User: What chemical problem does the site on the CheW-like domain-containing protein from the Solemya velum gill symbiont pose for a minibinder?

The target sequence is: MQLAAQENPLFQVEVESRREAFVGFSLCGTDYLAPLASVPEIIRIPENFVPVPGVKKWMAGLANVRGALLPLVDFQQFLCQQSVHLSSAARVLVIDHADLRTGLIVPMAHGLIYLDSMEQLTGEGESIRAEERDWKLLDMEWLVTNQDFRQAAT

The starting binder, 68 residues long, is: MSEEEEKEQKEFLERFFKLIEEAESEEAALRLLEEYKKEIRKFFSDEEDFESFVELIRRIIRRYYRSQ

Computed backbone of the complex, before any changes:
């Protein structure tokens, strides 16, 4: 059955919620979602990682990603003061949001999770149930405006 | 970039950052950056990437010494 007729604007009054893609990841014993638009790339931990001078523990260093040096943040250390164990499951979420470009080191990534509008509304301040897991939506605006985070990420 | 080139870049940056930390001042660290530009340039094939890296290092230096 074709659904092309549902593109009609007048039909939208009766149309089901539209789904958006999110990136799923885990740290601090919690499963999180970030908007796909804020995470253009997920990569393995670069081997050319270099610590930089600084006072914050979550200020992990610099890595060469596609010819550009990107600040990397130990995101688990930032959120709950537990260093990420760099296993084969660890990933870097390349963040590009509100003119901030950085890499978040996380202990595990789960790929894409799709939510409709009702699921997203439920997630404001609460867990979202999707794909038989409970997720928390990462507040990207809070993250990129956090002074401690910006000192590591910029 | 090959594994050997990445290793060389990493080792260079580790030594360079140690020199930056040991410098007498923000000004001395910035002079070290200028002195090392030729060696730093060798790790980049693109002039824009090199210039972006130099600006990143200047920002790191300023933040380090102004936070003391």
């Amino acid at each position: 059955m074709q659904l092309a007729a549902q593109e009609n604007p007048l039909f939208q009054v009766e149309v089901e919620s539209r789904r958006e893609a999110f990136v799923g990841f885990s740290l601090c014993g919690t499963d999180y979602l970030a908007p796909l638009a804020s995470v253009p790339e997920i990569i393995r931990i670069p081997e050319n990682f270099v610590p930089v001078p600084g006072v914050k523990k979550w200020m992990a260093g610099l890595a060469n990603v596609r010819g550009a040096l990107l600040p990397l943040v130990d995101f688990q250390q930032f959120l709950c003061q537990q260093s990420v164990h760099l296993s084969s499951a660890a990933r870097v979420l390349v963040i590009d949001h509100a003119d901030l470009r950085t890499g978040l080191i996380v202990p595990m990534a789960h790929g894409l999770i799709y939510l409709d509008s009702m699921e997203q509304l439920t997630g404001e301040g609460e867990s979202i149930r999707a794909e038989e897991r409970d997720w928390k939506l990462l507040d990207m605006e809070w993250l990129v405006t956090n002074q401690d985070f910006r000192q590591a990420a910029t | 970039m090959s594994e050997e080139e990445e290793k060389e870049q990493k080792e260079f940056l580790e030594r360079f950052f140690k020199l930056i930390e040991e410098a007498e001042s923000e000004e001395a660290a910035l002079r070290l950056l200028e002195e090392y530009k030729k060696e730093i340039r060798k790790f980049f094939s693109d002039e824009e990437d090199f210039e972006s890296f130099v600006e990143l290092i200047r920002r790191i230096i300023r933040r380090y010494y102004r936070s003391q």

Model: The site mixes nonpolar valine, proline and leucine side chains, carried on loops and strands, with amide side chains and exposed backbone. A binder has to fit this uneven surface while compensating any polar groups it takes away from water. The structures and binding outcomes discussed here all come from computational prediction, and none is measured.

At the start, the binder's first helix lays Leu13 and Phe17 along the target loop spanning Val50 to Pro53. From the third helix, Ile60 and Tyr64 meet the same loop, while Arg59 and Arg63 hydrogen-bond to backbone near the target's C-terminus.

User: What does Phe17Tyr + Phe44Tyr do to the binder?

Model: This variant is predicted to bind worse, so the starting design remains the current lead. Phe17 rests against target Val50, Val52, Pro53 and Leu62, and Phe44, in a binder loop, meets target Leu69. The added hydroxyls may be costly to bury among those nonpolar groups, but the variant has no reliable placement to inspect.

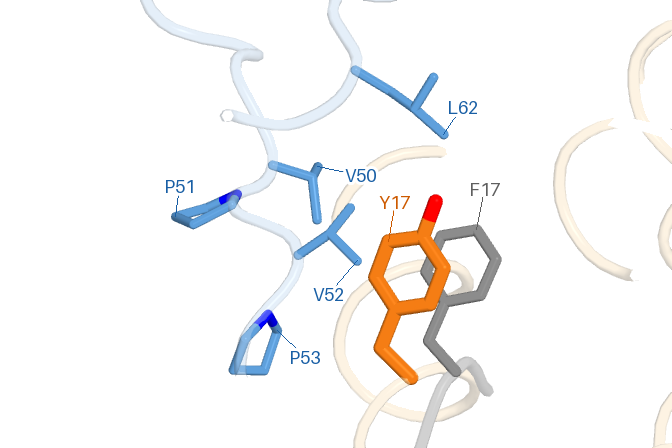
Phe17Tyr beside target Val50, Val52, Pro53 and Leu62, with the old side chain gray, the new one orange and target residues blue. The close-ups each come from a single predicted structure, whose polar contacts are dashed; the description keeps to bonds found in a majority of the models.

User: How about Glu6Gln + Ser67Ala?

Model: The pair is predicted to stabilize the complex, and both changes are carried forward. In the first helix, Gln6 only grazes target Asn48, as glutamate does. At the end of the third, Ala67 settles against target Val55, where serine has no lasting contact. That small nonpolar match is a plausible source of the gain, though neither change is isolated.

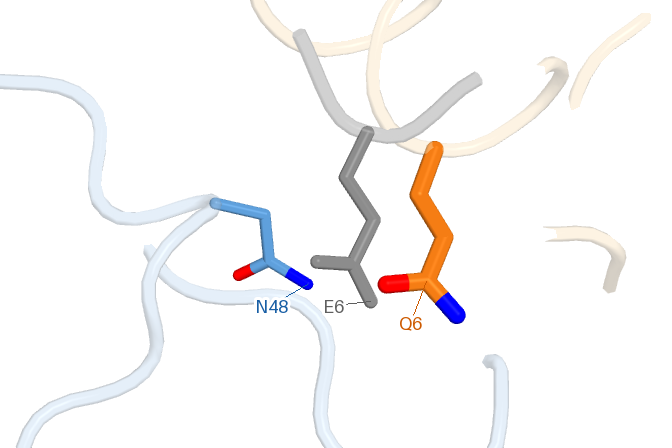
Glu6Gln beside target Asn48.

User: What happens with Ile60Leu + Tyr64Lys?

Model: It is predicted to bind far worse than the current lead. Ile60 and Tyr64 cover target Val52 and Pro53 respectively, and no dependable bound arrangement emerges after the changes. Proline pairs well with aromatic rings, so a flexible, charged lysine may be a poor substitute, although leucine's different branching could also matter.

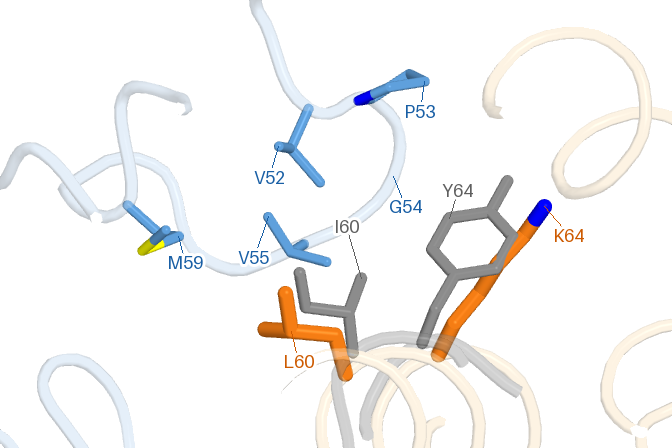
Ile60Leu + Tyr64Lys with target Val52, Pro53, Val55 and Met59.

User: And Arg63His?

Model: This change is predicted to destabilize the complex and is dropped. Arg63 lies against target Gln151 and hydrogen-bonds to the backbone of target Gln151 and Thr154, as well as to the threonine itself. Histidine is shorter and mostly neutral, so it probably cannot maintain that network, though its own position is uncertain.

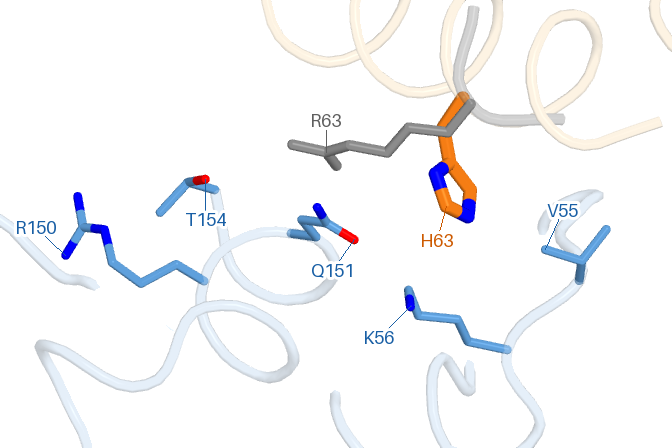
Arg63His with target Val55, Arg150, Gln151 and Thr154.

User: What comes of Asp46Glu + Leu56Ile?

Model: Predicted binding is about the same, and the current lead stays. Binder loop position 46 holds no stable contact with either acid. In the third helix, Leu56 touches target Pro71, whereas Ile56 meets target Leu62 and Leu69. Binder Gln9 also closes on target Asn64, and binder Ile60 on target Leu62, yet these additions bring no evident benefit.

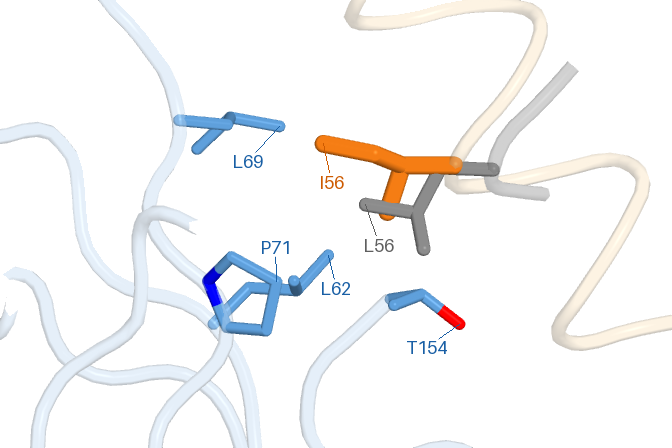
Leu56Ile among target Leu62, Leu69, Pro71 and Thr154.

User: How does Lys10Arg + Ala67Ser fare?

Model: It is predicted to bind worse, with no trustworthy docking. In the current lead, first-helix Lys10 lies along target Asn48 and Val50, and Ala67 touches target Val55. Restoring serine may give up that nonpolar contact, or arginine's broader tip may fit less well.

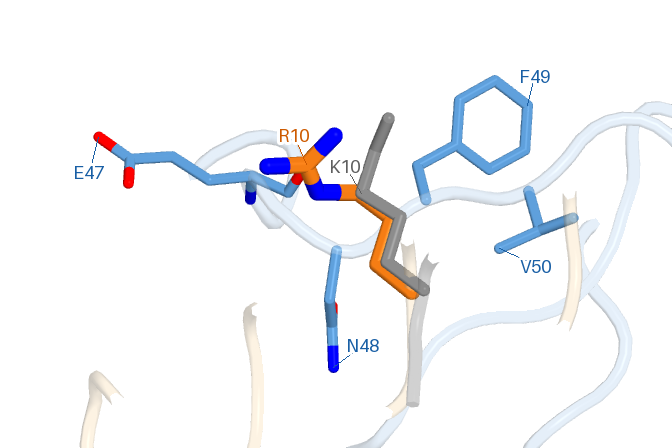
Lys10Arg beside target Glu47, Asn48, Phe49 and Val50.

User: What about Leu13Gly + Phe17Leu?

Model: These changes are predicted to destabilize the complex greatly. Leu13 spans target Val50 and Leu69, next to the patch under Phe17. The new contacts are unresolved, but both replacements remove nonpolar bulk from one face of the first helix, and glycine tends to loosen helices. Those effects may compound.

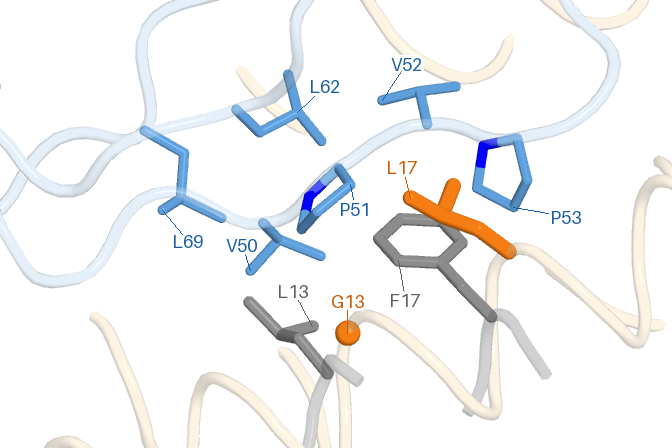
Leu13Gly + Phe17Leu with target Val50, Val52, Pro53, Leu62 and Leu69.

User: And Gln9Met + Phe17Ile?

Model: The variant is predicted to bind much worse and cannot be placed with any certainty. Methionine lacks the amide with which Gln9 hydrogen-bonds to target Asn64 while leaning on target Leu69. Isoleucine, branched close to the backbone, may also cover the target's valines and proline less well than Phe17. Either change could be responsible.

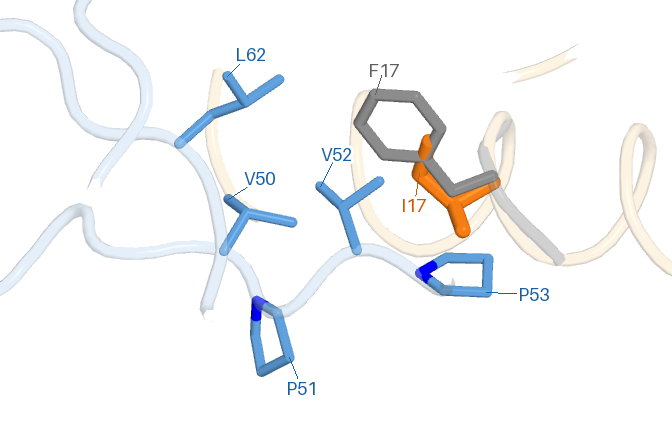
Phe17Ile facing target Val50, Val52, Pro53 and Leu62.

User: What is the result of Glu14Leu + Arg63Leu?

Model: Together they are predicted to destabilize the complex, leaving its geometry unclear. Glu14, in the first helix, only brushes target Val50, whereas Arg63 makes hydrogen bonds to target Gln151 and Thr154 that a leucine side chain cannot. Losing those seems the likelier cause, though this pair alone cannot establish it.

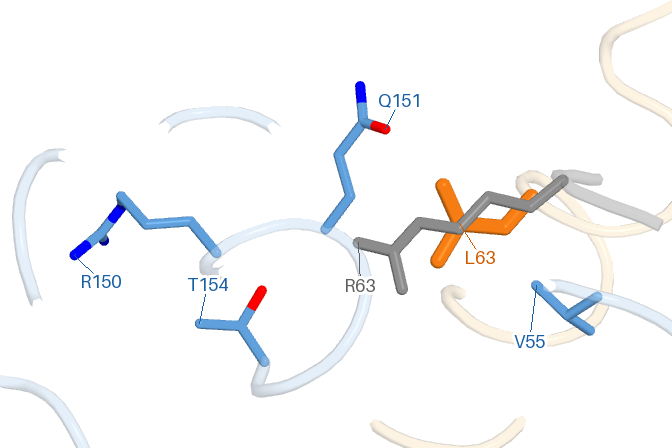
Arg63Leu near target Val55, Arg150, Gln151 and Thr154.

User: How about Glu21Met + Arg59Ser?

Model: This variant is predicted to bind far worse. First-helix Glu21 sits against target Pro53, and Arg59 donates a hydrogen bond to the backbone of target Thr154. Serine is probably too short to do the same, but with no well-defined complex, methionine's share is unknown.

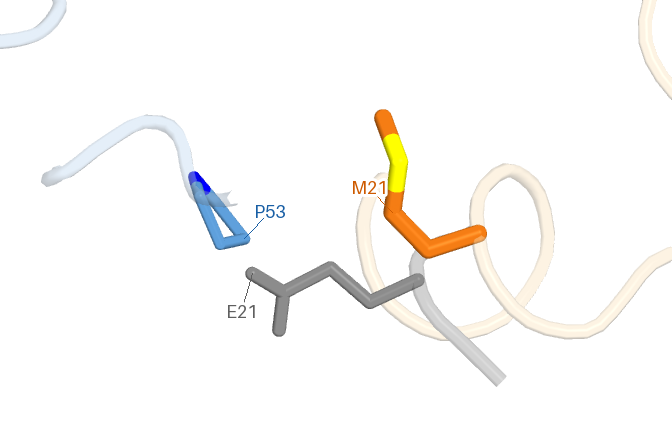
Glu21Met beside target Pro53.

User: What does Lys7Arg + Glu14Leu do?

Model: It is predicted to bind better and becomes the current lead. Neither residue at binder position 7 keeps hold of the target, but Leu14 nestles against target Val50, which glutamate merely skims. Binder Lys10 also gains a hydrogen bond to the backbone of target Glu47. Replacing a carboxylate with more hydrocarbon beside the valine may help, although Arg7 could contribute indirectly. The result also points toward Arg63Leu as the liability in the earlier pairing.

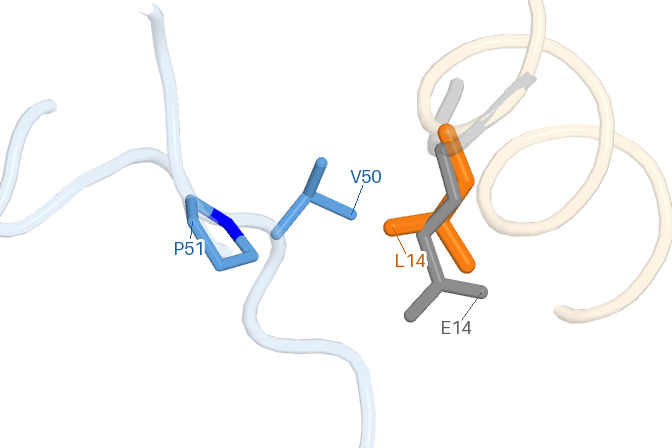
Glu14Leu next to target Val50 and Pro51.

User: And Phe53Ala?

Model: This change is predicted to stabilize the complex greatly, and it is carried forward. Binder Phe53, in the third helix, contacts target Leu62 and Leu69, while alanine keeps only Leu69. However, binder Leu56 now reaches both leucines, and binder Asp49 meets target Ala68. The ring may have been propping the helix away from the target's strands. The gain comes even though binder Gln9 and Leu13 let go of target Leu69, and binder Phe17 of target Val50.

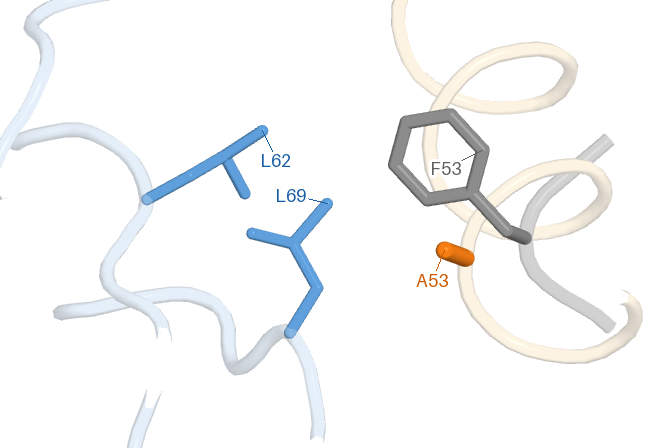
Phe53Ala opposite target Leu62 and Leu69.

User: What happens with Lys10Ile + Leu14Met?

Model: The variant is predicted to bind worse and is set aside. Ile10 still lies on target Asn48 and Val50 but loses lysine's hydrogen bond to the target Glu47 backbone. Met14 only skims target Val50 and Pro51. Binder Gln6 loses a hydrogen bond it now makes to target Asn48, and binder Ile57 leaves target Leu69. Binder Leu13 and Phe17 regain target Leu69 and Val50 respectively, apparently too little to compensate.

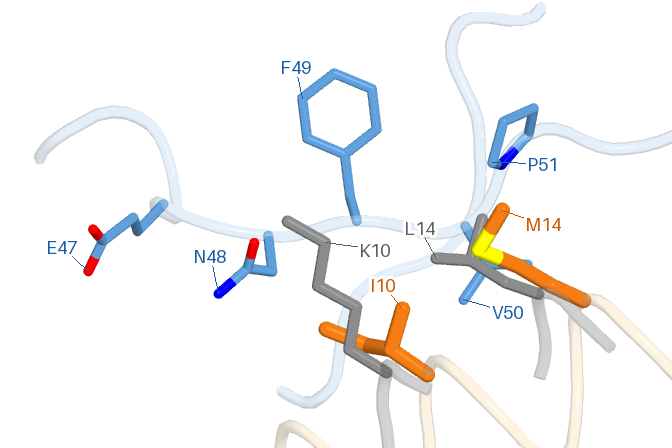
Lys10Ile + Leu14Met along target Glu47 through Pro51.

User: How does Ile60Thr + Arg63Lys compare?

Model: Predicted stability is essentially unchanged, so the current lead stands. Thr60 keeps target Val52 but gives up Leu62. Lys63 preserves the hydrogen bonds to the backbone of target Gln151 and Thr154, loses arginine's other contacts with them, and meets target Met59. Binder Phe44 also picks up target Gly67. Set beside histidine and leucine, this suggests that position 63 needs a long, positively charged donor.

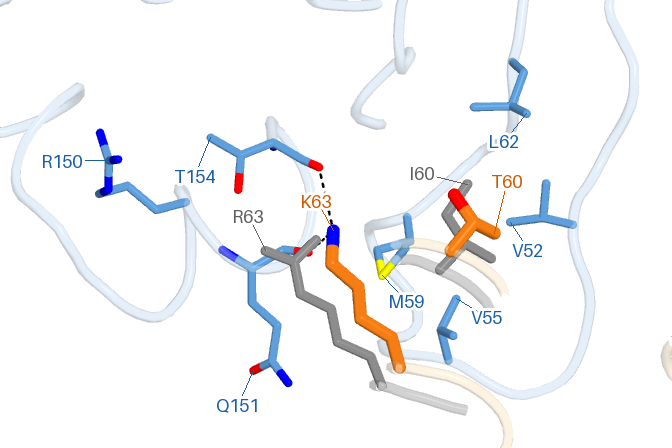
Ile60Thr + Arg63Lys with target Val52, Met59, Leu62, Gln151 and Thr154.

User: What about Gln9Ile + Phe17Leu?

Model: It is predicted to bind about as well as the current lead and is not adopted. Ile9 loses the hydrogen bond to target Asn64 but rests against both that residue and target Asn48. Leu17 makes only glancing contact with the patch that phenylalanine covers. The contacts do not readily explain this tolerance, although the earlier variant with Leu17 also carries Gly13 and has a different background.

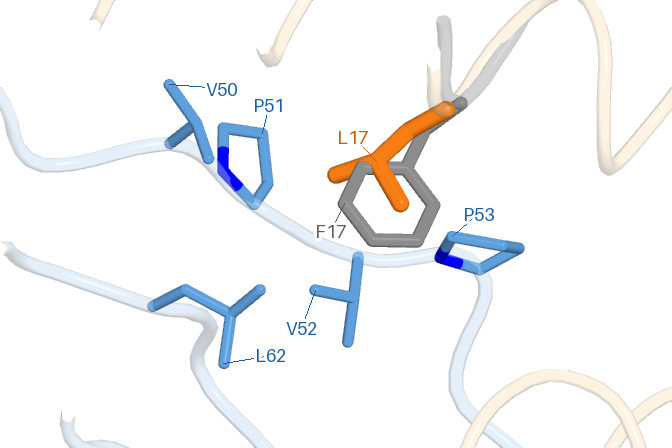
Phe17Leu near target Val50, Pro51, Val52, Pro53 and Leu62.

User: And Glu21Tyr?

Model: The complex is predicted to be about equally stable, so Glu21 stays. Tyrosine keeps the contact with target Pro53, hydrogen-bonds to its backbone and reaches target Val52. Meanwhile binder Phe17 and Tyr64 lose that proline, and binder Ile60 loses that valine. The new ring seems to take over surface its neighbors already cover.

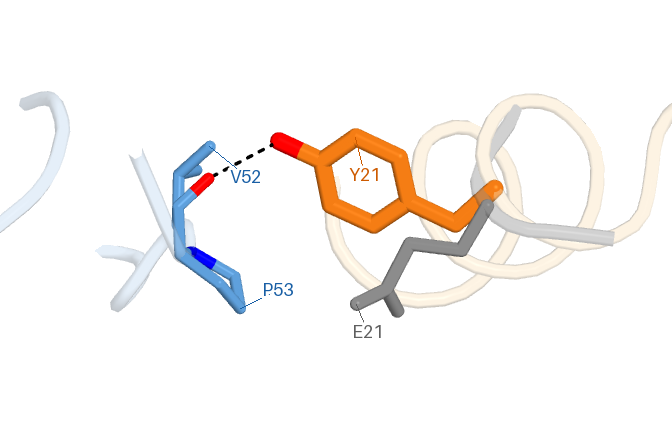
Glu21Tyr beside target Val52 and Pro53.

User: What does Ile57Arg do?

Model: It is predicted to destabilize the complex severely. Ile57, in the third helix, presses against target Leu69, and the arginine variant finds no convincing fit. A long, charged side chain is probably hard to accommodate on this nonpolar strand surface, and it might also disturb the binder's own fold.

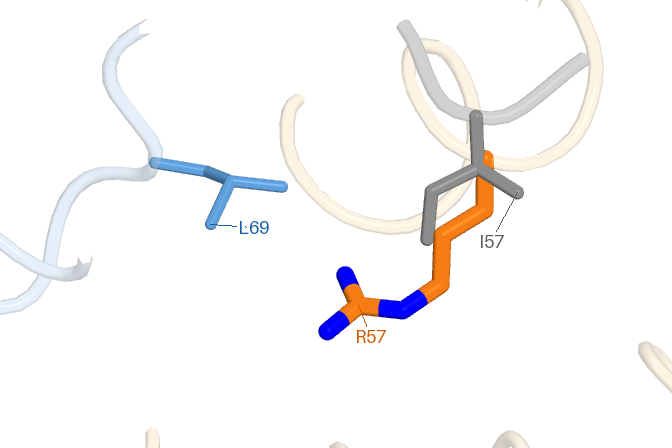
Ile57Arg next to target Leu69.

User: How about Leu14Lys?

Model: Predicted binding holds about level, and Leu14 is retained. Lysine lies against target Val50 as leucine does, presumably using its hydrocarbon stem while leaving its charge in water. This contact evidently does not require a wholly nonpolar residue.

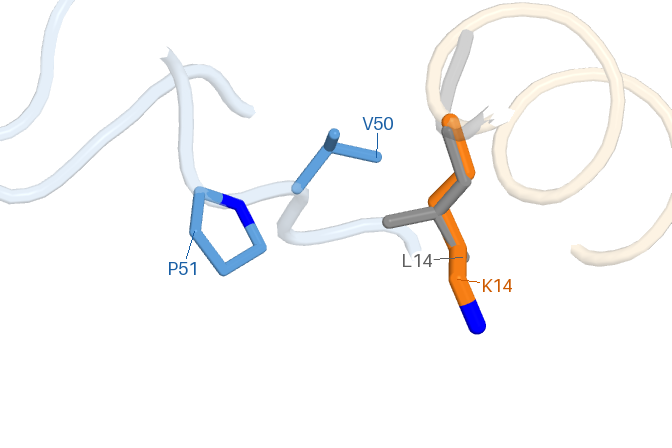
Leu14Lys beside target Val50 and Pro51.

User: And Phe17His?

Model: This variant is predicted to bind much worse and is not kept. His17 still touches target Val52 and Pro53 but loses target Leu62. Binder Tyr64 gains target Gly54, while binder Ala67 parts from target Val55. Since leucine is tolerated here alongside Ile9, histidine's polarity is a likelier problem than its smaller size.

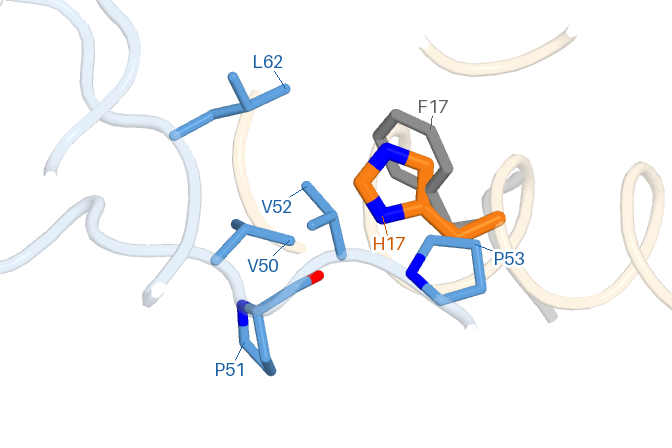
Phe17His facing target Val50, Val52, Pro53 and Leu62.

User: Which design is best overall?

Model: The best carries Glu6Gln + Lys7Arg + Glu14Leu + Phe53Ala + Ser67Ala. It is predicted to bind far better than the start, with a confidently modelled interface.

Its sequence is: MSEEEQREQKEFLLRFFKLIEEAESEEAALRLLEEYKKEIRKFFSDEEDFESAVELIRRIIRRYYRAQ

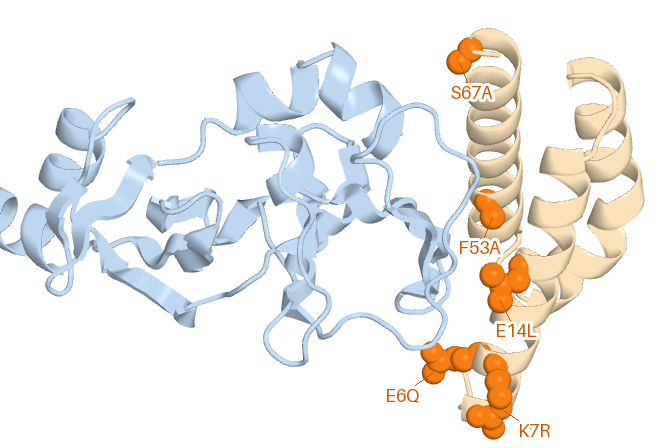
The whole final complex, with the target pale blue, the binder pale orange and side chains that differ from the start as orange spheres.

User: So what does this target want from a binder?

Model: The predictions favor nonpolar cover for the target's Val50 to Val55 loop and its strand residues Leu62 and Leu69. Binder Leu13, Leu14, Phe17, Ile60, Tyr64 and Ala67 line the loop, while Phe44, Ala53, Leu56 and Ile57 gather around target Leu69. Fit matters more than bulk: alanine in place of phenylalanine at binder position 53 gives the clearest predicted gain.

Around that core, they favor side chains that can hydrogen-bond. Binder Gln6 and Gln9 pair with target Asn48 and Asn64, Lys10 reaches the backbone of target Glu47, and arginine or lysine at 63 reaches that of target Gln151 and Thr154. There is some latitude at binder positions 14 and 21 and, within paired changes, at 9, 56 and 60.

The predictions argue against a polar ring at binder position 17, arginine at 57 and a short side chain at 63. Glycine at 13, serine at 59 and lysine at 64 are also suspect, though each appears only alongside another change.